A binder for this site on a bacterial dehydratase from Pseudomonadota faces a mixed chemical problem. Exposed leucines lie among acidic and basic side chains, on a surface of strands and loops. Covering the greasy parts means stripping water from nearby charges, which then need new partners.

The target sequence: MNEELYEEIQVGFHLPAFQAPPVSRQALAIYCGASGDHNPIHVDIDFAKSAGLDDVIAHGMLVMAYAGRMLTNWMPQSSIKNFDIRFLNMTEIGEKICSNGVVREKFIEANQKFLVVEVLAKGQDGLSKLSGSATLSFP

The starting binder, an antibody Fv: VH: QVKLQQSGAEFVKAGASVKLSCKTSGYSITKLSMHWVKQSPGQGLEWIGEIISKYDFINYNQKFKGKATLTVDKSSSTAYMHLNSLTSEDSAVYYCTSRKPKSFSWGQGTTVTVSS VL: DIELTQSPLSLPVSLGDQASISCTSSQSVVDGESSDFVHWYLQKPGQSPKLLIYTVTINYSGVPDRFSGSGSGTDFTLKISRVEAADLGIYFCSQTFPFPETFGGGTKLEIK

Backbone model:
């Protein structure tokens, strides 16, 4: 299935987008426990306000996980050979984050087929949340 | 409140370059996503690109790569857009617009008129 | 690139009329899902665009309740329940995802 897809993919191809549900306080509390990132900026509104914010903010790694889900919705997790991003704007409570990928490079190395995908995640008001790249292998 | 003050009108010859400025006040320019938009007579609005100076991040509309260059001078709190190799098609009003969560601000626009 | 098509291009009205402006995108942002990345602006003569509605339905700060936005998929609408003189100008829809961001061609709201 994906072998025939690889030959048809052109540079500039857009992966199917992924839109995450709105960021909730409950989701951040669950993620805080599951990830071990206990920074109070994510769950304690009094602490967030003392740091100059209006409210708690999402974990950067949660937003990266949304971008990763865009990739795994398209290709198996095992095909992701590199996933490297940098965080841009903070993500607030209630934001819907949408991720998309654009194929920037195709190459073959040691008889293995690869794509390089440029990754971007944005909030619904047009603020960029992260950017980076992923390298995907094809059989 | 974010305030954006753009530089004055430009009257330039085809083939020349121009550097437009957008001075930010009331908020740190390093905490903003600064965008530029072109408004051509009869062609509406076109998004040129985005710069987030805190992260050295620049994202261009592919149509404007090579035409426009976005920079920020943090010490003067001023964003710049350099337009090269001007033609009559570059005659337009250019806006800077800044974004932060739930807040959009627009400059007053700079008219660029390119003569042959 | 996503193309946004506005209708009508010109909308003559009398003060107090209801007005409705359409924006159609060339494709949905996410397959068959509501697009939350569509926004509306008003540009009055000699002024920069001002945000009216963001995320399809939410009035920006200071925007009166007579403005309302609706839509999903590829079809979006801005409604003005009672047109006032201050509402005259050119209305643009825009989308902010995916790249590049794009704008509709504009709808001029004007008095007969």
């Amino acid at each position: 299935m994906n072998e025939e897809l690889y030959e048809e993919i052109q540079v500039g191809f857009h992966l199917p987008a992924f839109q995450a549900p709105p960021v909730s306080r409950q989701a951040l509390a669950i993620y805080c426990g599951a990830s071990g990132d206990h920074n109070p900026i994510h769950v304690d509104i009094d602490f967030a306000k003392s740091a100059g914010l209006d409210d708690v903010i999402a974990h950067g790694m949660l937003v990266m996980a949304y971008a990763g889900r865009m990739l795994t919705n398209w290709m198996p997790q095992s095909s992701i050979k590199n996933f490297d991003i940098r965080f841009l704007n903070m993500t607030e409570i209630g934001e819907k984050i949408c991720s998309n990928g654009v194929v920037r490079e195709k190459f073959i190395e040691a008889n293995q087929k690869f794509l390089v995908v440029e990754v971007l995640a944005k909030g619904q008001d047009g603020l960029s949340k992260l950017s980076g790249s992923a390298t995907l292998s094809f059989p | 409140q974010v305030k954006l003050q753009q530089s004055g009108a430009e009257f330039v010859k085809a083939g020349a370059s121009v550097k437009l400025s957008c001075k930010t006040s009331g908020y740190s320019i390093t905490k903003l996503s600064m965008h530029w938009v072109k408004q051509s007579p009869g062609q509406g609005l076109e998004w040129i690109g985005e710069i987030i100076s805190k992260y050295d991040f620049i994202n261009y509309n592919q149509k404007f790569k090579g035409k426009a260059t976005l920079t920020v001078d943090k010490s003067s709190s001023t964003a710049y857009m350099h337009l090269n190799s001007l033609t009559s098609e570059d005659s337009a009003v250019y806006y800077c617009t800044s974004r932060k969560p739930k807040s959009f601000s627009w400059g007053q626009g700079t008219t660029v008129t390119v003569s042959s | 690139d996503i193309e946004l098509t506005q209708s009508p291009l010109s909308l003559p009205v009398s003060l107090g009329d209801q007005a409705s402006i359409s924006c159609t995108s060339s494709q949905s942002v996410v397959d068959g899902e509501s697009s939350d990345f569509v926004h509306w602006y008003l540009q009055k003569p000699g002024q920069s665009p001002k945000l009216l509605i963001y995320t399809v339905t939410i009035n920006y700060s200071g925007v009166p309740d007579r403005f309302s936005g609706s839509g999903s998929g590829t079809d979006f609408t801005l409604k003005i329940s009672r047109v006032e003189a201050a509402d005259l100008g050119i209305y643009f829809c825009s989308q902010t995802f995916p790249f590049p961001e794009t704008f509709g061609g504009g709808t001029k709201l004007e008095i007969k």

All the structures and binding effects here are computed estimates, which only experiments could confirm. Numbering runs sequentially along each chain, without an antibody numbering scheme. Binder residues carry VH or VL, and unprefixed residues belong to the target.

At the start, CDR-H2 covers L88, CDR-H3 lies against the loop holding D125 and L127, and the light chain reaches across C98, with salt bridges to K96 and K122. This design is the current lead until a mutant beats it.

VH K100M with VL E101T appears, in the prediction, to impair binding severely. In CDR-H3, VH K100 only grazes L127, while VL E101 in CDR-L3 forms a salt bridge with K122. Threonine cannot replace that charge, which makes it a plausible culprit. But the mutant yields no reliable bound structure, and the two mutations cannot be separated.

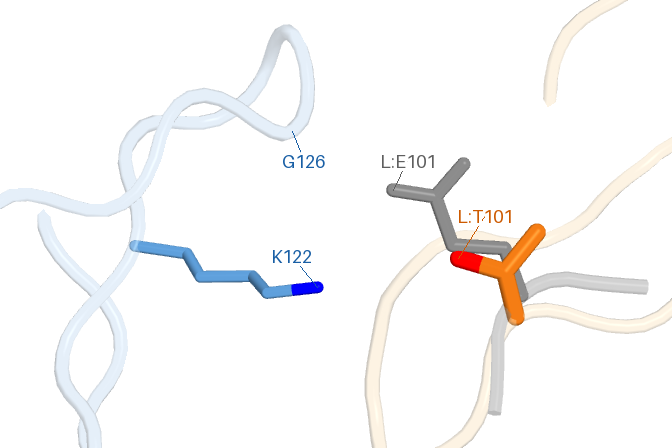
VL E101T near K122 and G126, with the old side chain in gray, the new one in orange and target residues in blue. Here and below, any dashes link polar atoms that lie close in one sampled model; some don't hold up in repeat predictions, and the text doesn't count them.

As a result of VL T96V, predicted affinity is gained. This CDR-L3 residue trades a hydroxyl for a methyl, keeping its backbone hydrogen bond to K122 and its contact with G126. The differences lie elsewhere: VL H39 bonds to the Q124 backbone, VL Y54 meets D125, and VH I52 leaves L88. VH R99 loses a bond to G126 but also escapes the like charge of K122. The benefit may come from this resettling. The mutant becomes the current lead.

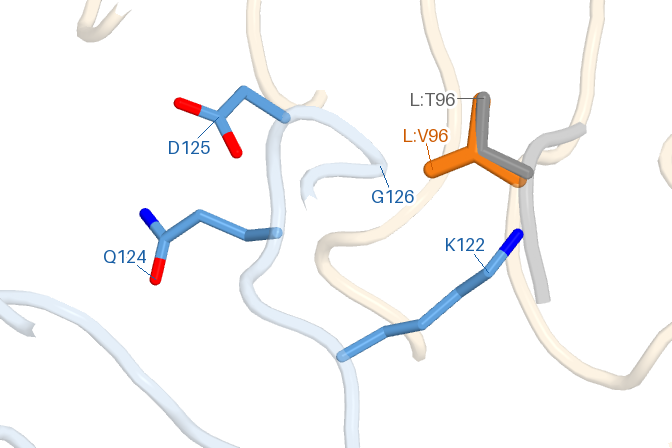
VL T96V beside K122, Q124, D125 and G126.

If I had to sum up the predicted effect of VH P101R in a word, it'd be better. Proline at this CDR-H3 position rests against E92 and L127. Arginine keeps both contacts and adds salt bridges to E92, E95 and D125, while VL H39 shifts its hydrogen bond to the D125 backbone. A long, positive side chain seems well matched to this acidic cluster, and it joins VL V96 in the current lead.

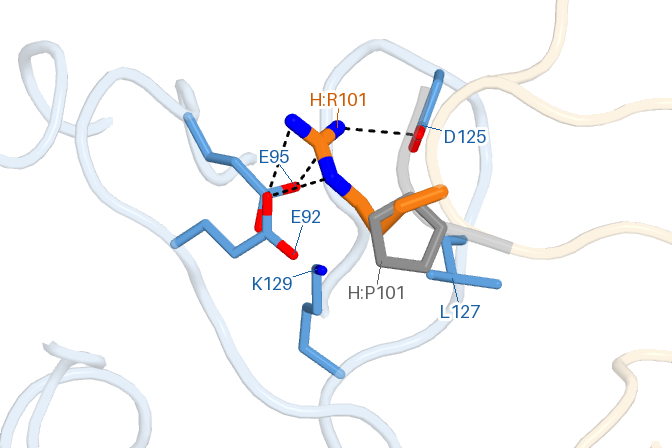
VH P101R among E92, E95, D125, L127 and K129.

The modelled grip of the VH I52E mutant loosens sharply. In CDR-H2, isoleucine only skims N89, whereas glutamate hydrogen-bonds to N89 and S128. Meanwhile VH E50 exchanges its bond to S128 for a salt bridge with K122, and VH D56 loses its backbone bond to R86. Perhaps the new bonds cannot repay the cost of partly burying another carboxylate near VH E50. Isoleucine stays.

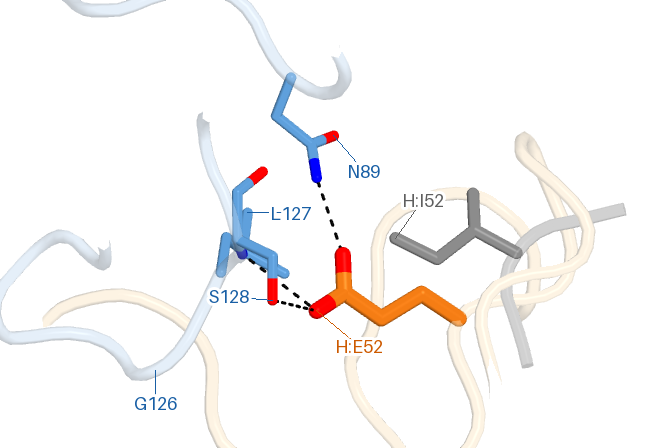
VH I52E with N89, G126, L127 and S128.

If VH S33A and VH R101P are engineered into this binder, the target is expected to find it a much looser partner. Serine and alanine at the CDR-H1 position both just brush L127. Proline still touches E92 and L127 but forfeits the arginine's salt bridges, and hydrogen bonds to R86, L88 and D125 disappear elsewhere. Given the earlier gain from arginine alone, its removal probably explains much of the drop, though the alanine may contribute.

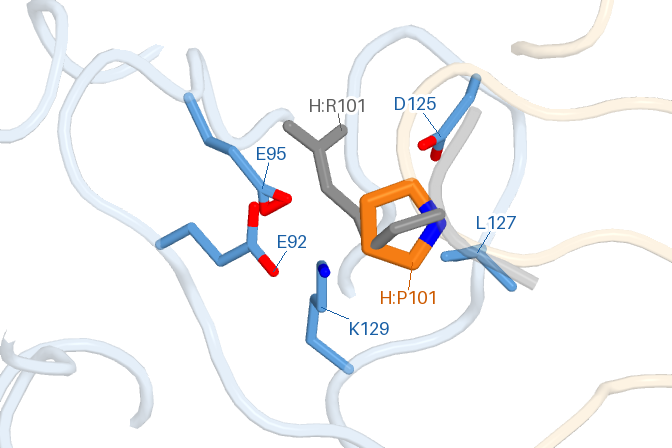
VH R101P among E92, E95, D125, L127 and K129.

Introducing VH Y55F leaves predicted affinity about where it is. This CDR-H2 tyrosine lies on L88 and hydrogen-bonds to its backbone. Phenylalanine gives up that bond but keeps the packing and a main-chain bond to R86, so the hydroxyl looks dispensable. A tie does not displace the current lead.

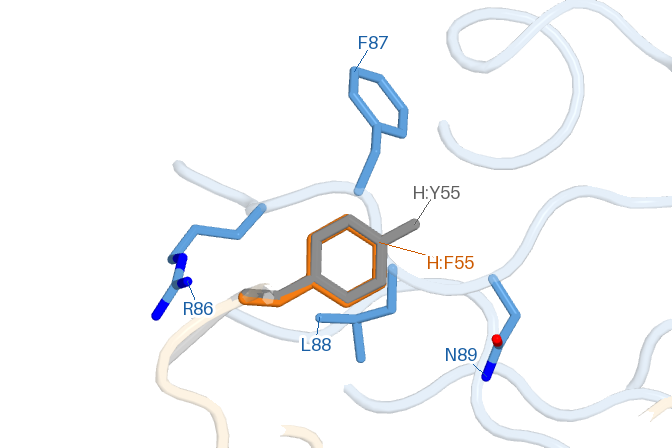
VH Y55F beside R86, F87, L88 and N89.

VL G32D appears to have little effect on computed binding. Neither residue at this CDR-L1 position makes lasting contact with the target, so the added charge probably stays in water. The bond from VL H39 to D125 drops out at no evident cost.

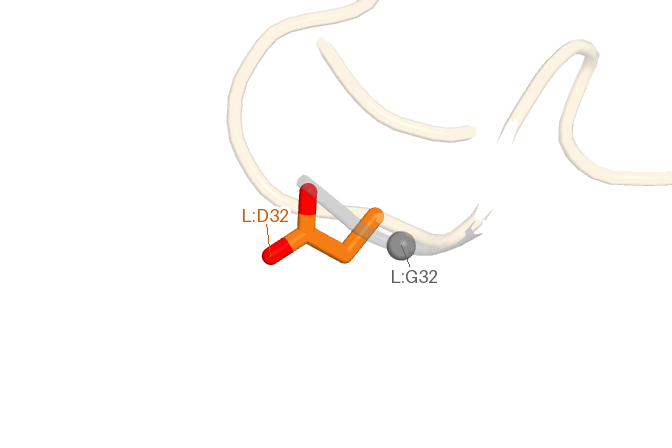
VL G32D, with no target residue close enough to draw.

With VH Y55W and VH F57Y together, predicted affinity is neither gained nor lost. Tryptophan reproduces the old tyrosine's contacts with R86 and L88. Its CDR-H2 neighbour, VH Y57, still covers L88 and S131, while trading L120 for R86. This patch seems to accept different aromatic rings as long as they cover the leucine.

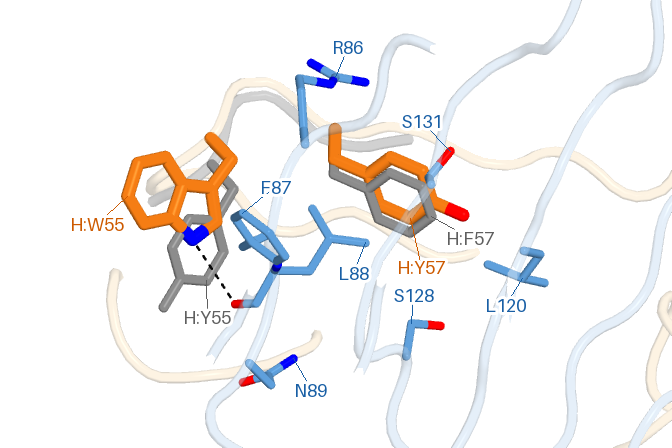
VH Y55W and VH F57Y over the region around R86, L88, L120 and S131.

In a word, the prediction for VL F37D is neutral. The CDR-L1 phenylalanine touches C98, G123 and Q124, and aspartate retains only Q124. Swapping a ring for a small charged group is a drastic change, so either this packing is worth little, or new contacts from VH Y55 to N89 and VL P98 to N100 compensate.

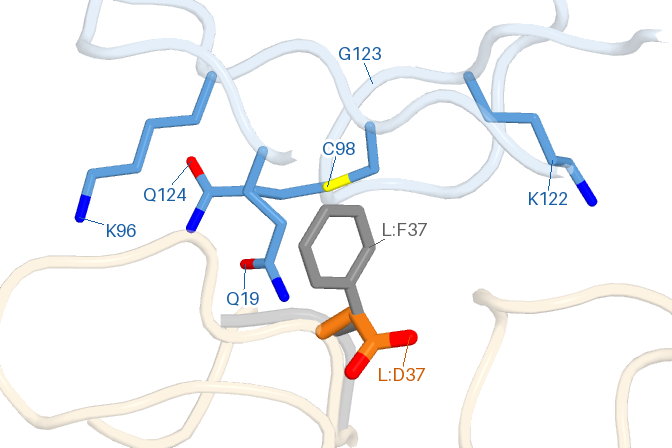
VL F37D near K96, C98, G123 and Q124.

The computed grip of the VH F104Y mutant neither tightens nor loosens. Phenylalanine in this CDR-H3 spot hardly reaches D125, while tyrosine hydrogen-bonds to its backbone. VL H39 loses its own hold on D125, so one bond may simply be replacing another.

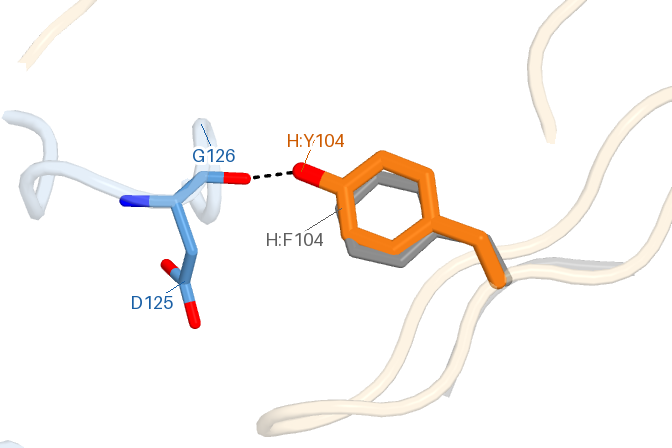
VH F104Y next to D125 and G126.

Engineer in VH F57M and VL F97Y, and the target is predicted to meet a far looser partner. Methionine keeps L88 but lets go of L120 and S131. In CDR-L3, tyrosine still lies across A17, C98, S99 and N100, and adds backbone bonds to the last two, but loses K122. VH Y55 also loses its bond to L88. Thinner packing or an awkwardly placed hydroxyl could be responsible, and the pair does not tell us which.

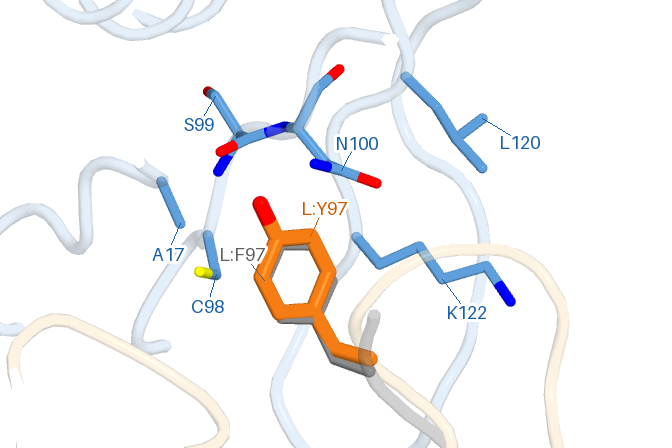
VL F97Y with A17, C98, S99, N100, L120 and K122.

Introducing VH K100D and VL F97L lowers the expected affinity. Aspartate, like lysine, only grazes L127, although it reverses a charge in a loop facing acidic residues. Leucine holds C98 and K122 but no longer spans A17, S99 and N100, and VL D36 loses its salt bridge to K96. Either the smaller side chain or the charge reversal could account for the decline.

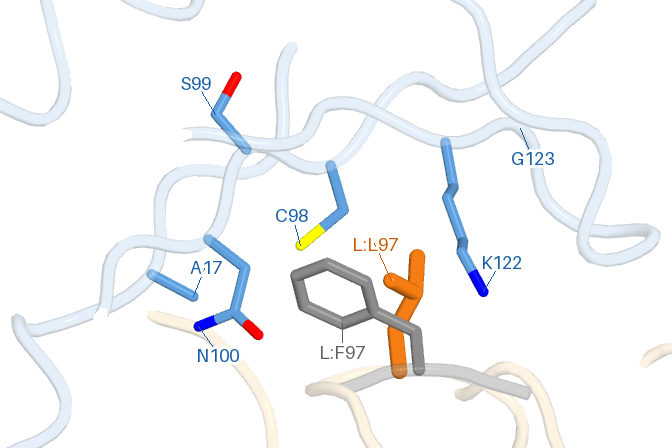
VL F97L with A17, C98, S99, N100, K122 and G123.

VH Y55F with VL S34D appears to leave modelled binding unchanged. Phenylalanine again keeps the L88 packing without the hydroxyl's bond. In CDR-L1, where serine scarcely touches Q19, aspartate hydrogen-bonds to it and forms a salt bridge with K96. Since VH Y55F alone is neutral, these additions seem to bring little, perhaps because water competes well for them.

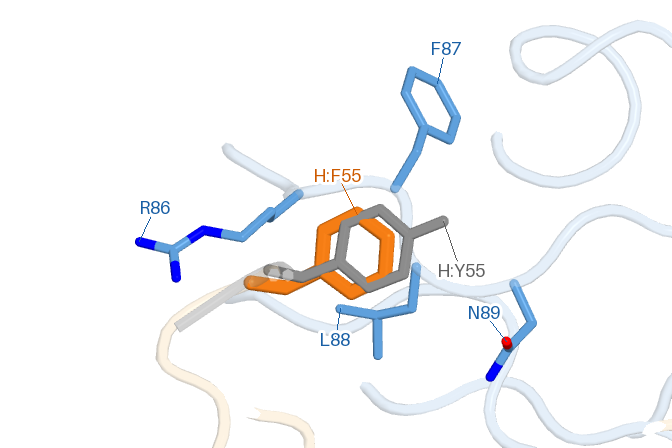
VH Y55F alongside R86, F87, L88 and N89.

As a result of VL F37L, predicted affinity barely moves. Leucine keeps C98 and Q124 and gives up G123. Taken with the aspartate mutant, this suggests that the position does not need an aromatic ring.

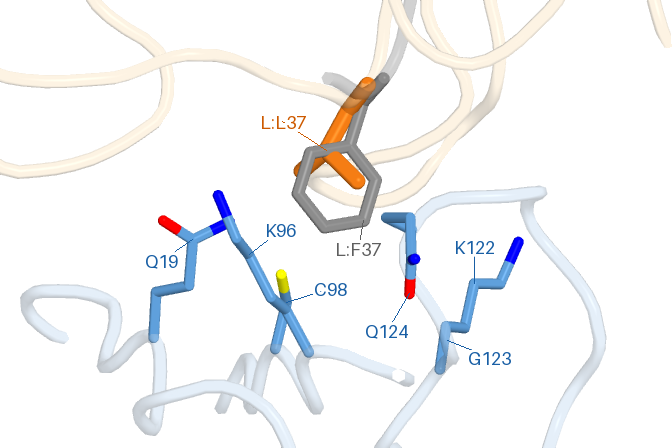
VL F37L near K96, C98, G123 and Q124.

My one-word summary of the prediction for VH R99L with VL P98Q would be better. In CDR-H3, arginine by now only brushes G126 and L127, whereas leucine fits against both and against D125. In CDR-L3, proline's faint contact with N100 gives way to glutamine resting on H14. VH K102 and VH F104 engage D125 as VL H39 releases it, while VL V96 loses its bond to K122 and VH R101 nears the like charge of K129. Replacing an underused charge with snug packing is an appealing explanation, but either mutation could carry the gain. Both enter the current lead.

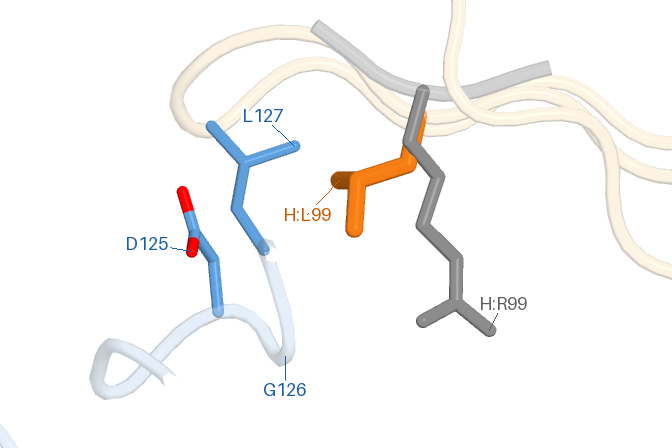
VH R99L against D125, G126 and L127.

The predicted grip of the VH Y55Q and VL F37H mutant holds steady. Glutamine keeps the backbone bond to R86 and the packing on L88, but drops the bond to L88 and the contact with N89. Histidine stays on Q19, C98 and Q124, leaving K96 and adding a hydrogen bond to Q19. Both positions again look permissive, though opposing effects could cancel.

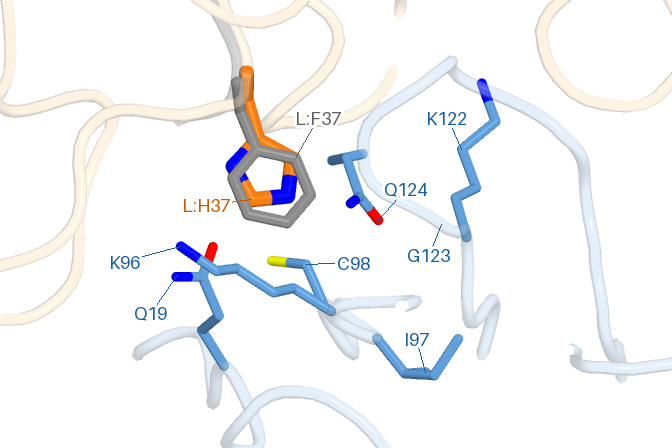
VL F37H with Q19, K96, C98 and Q124.

If VL Y54F is built in, the target should, by the computation, find an essentially unchanged partner. This framework tyrosine leans on D125, and phenylalanine does the same while also touching Q124. The hydroxyl has no bond to the target to lose, which may explain the tie.

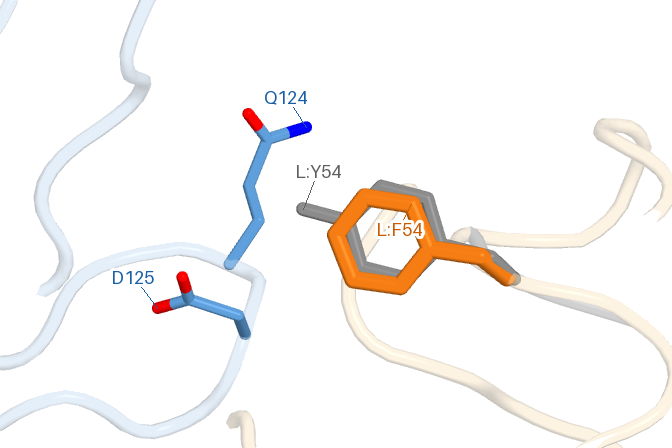
VL Y54F beside Q124 and D125.

The best design overall carries VH R99L, VH P101R, VL T96V and VL P98Q. It is predicted to bind far better than the starting Fv, with a confidently modelled interface.

Its sequence: VH: QVKLQQSGAEFVKAGASVKLSCKTSGYSITKLSMHWVKQSPGQGLEWIGEIISKYDFINYNQKFKGKATLTVDKSSSTAYMHLNSLTSEDSAVYYCTSLKRKSFSWGQGTTVTVSS VL: DIELTQSPLSLPVSLGDQASISCTSSQSVVDGESSDFVHWYLQKPGQSPKLLIYTVTINYSGVPDRFSGSGSGTDFTLKISRVEAADLGIYFCSQVFQFPETFGGGTKLEIK

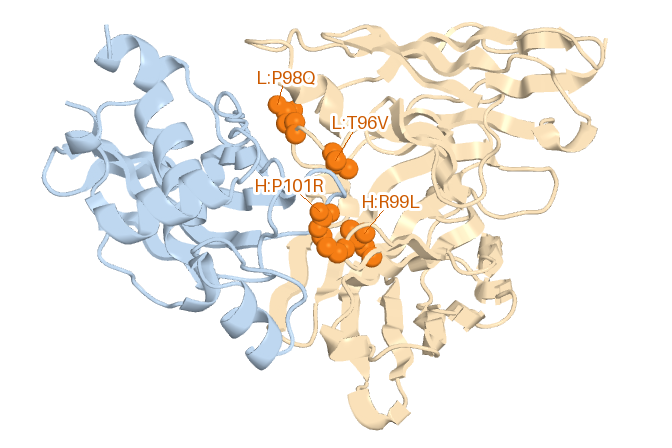
The final complex, with the target in pale blue, the binder in pale orange and the changed side chains as orange spheres.

So what does this target want? The predictions most clearly favor a long, positive side chain at VH 101, facing E92, E95 and D125. Beside it, they favor nonpolar cover for the loop around G126: valine at VL 96 and leucine at VH 99, the latter supported only together with glutamine at VL 98.

They also lean toward keeping an aromatic ring at VH 57 over L88, phenylalanine at VL 97 across C98, glutamate at VL 101 opposite K122 and lysine at VH 100, although all that evidence comes from paired mutations. VH 55 and VL 37 tolerate varied side chains.

The predictions argue against glutamate at VH 52 and against giving up the arginine at VH 101. Extra hydrogen bonds alone are a poor guide here: several mutants add them with no computed gain, and some fare much worse.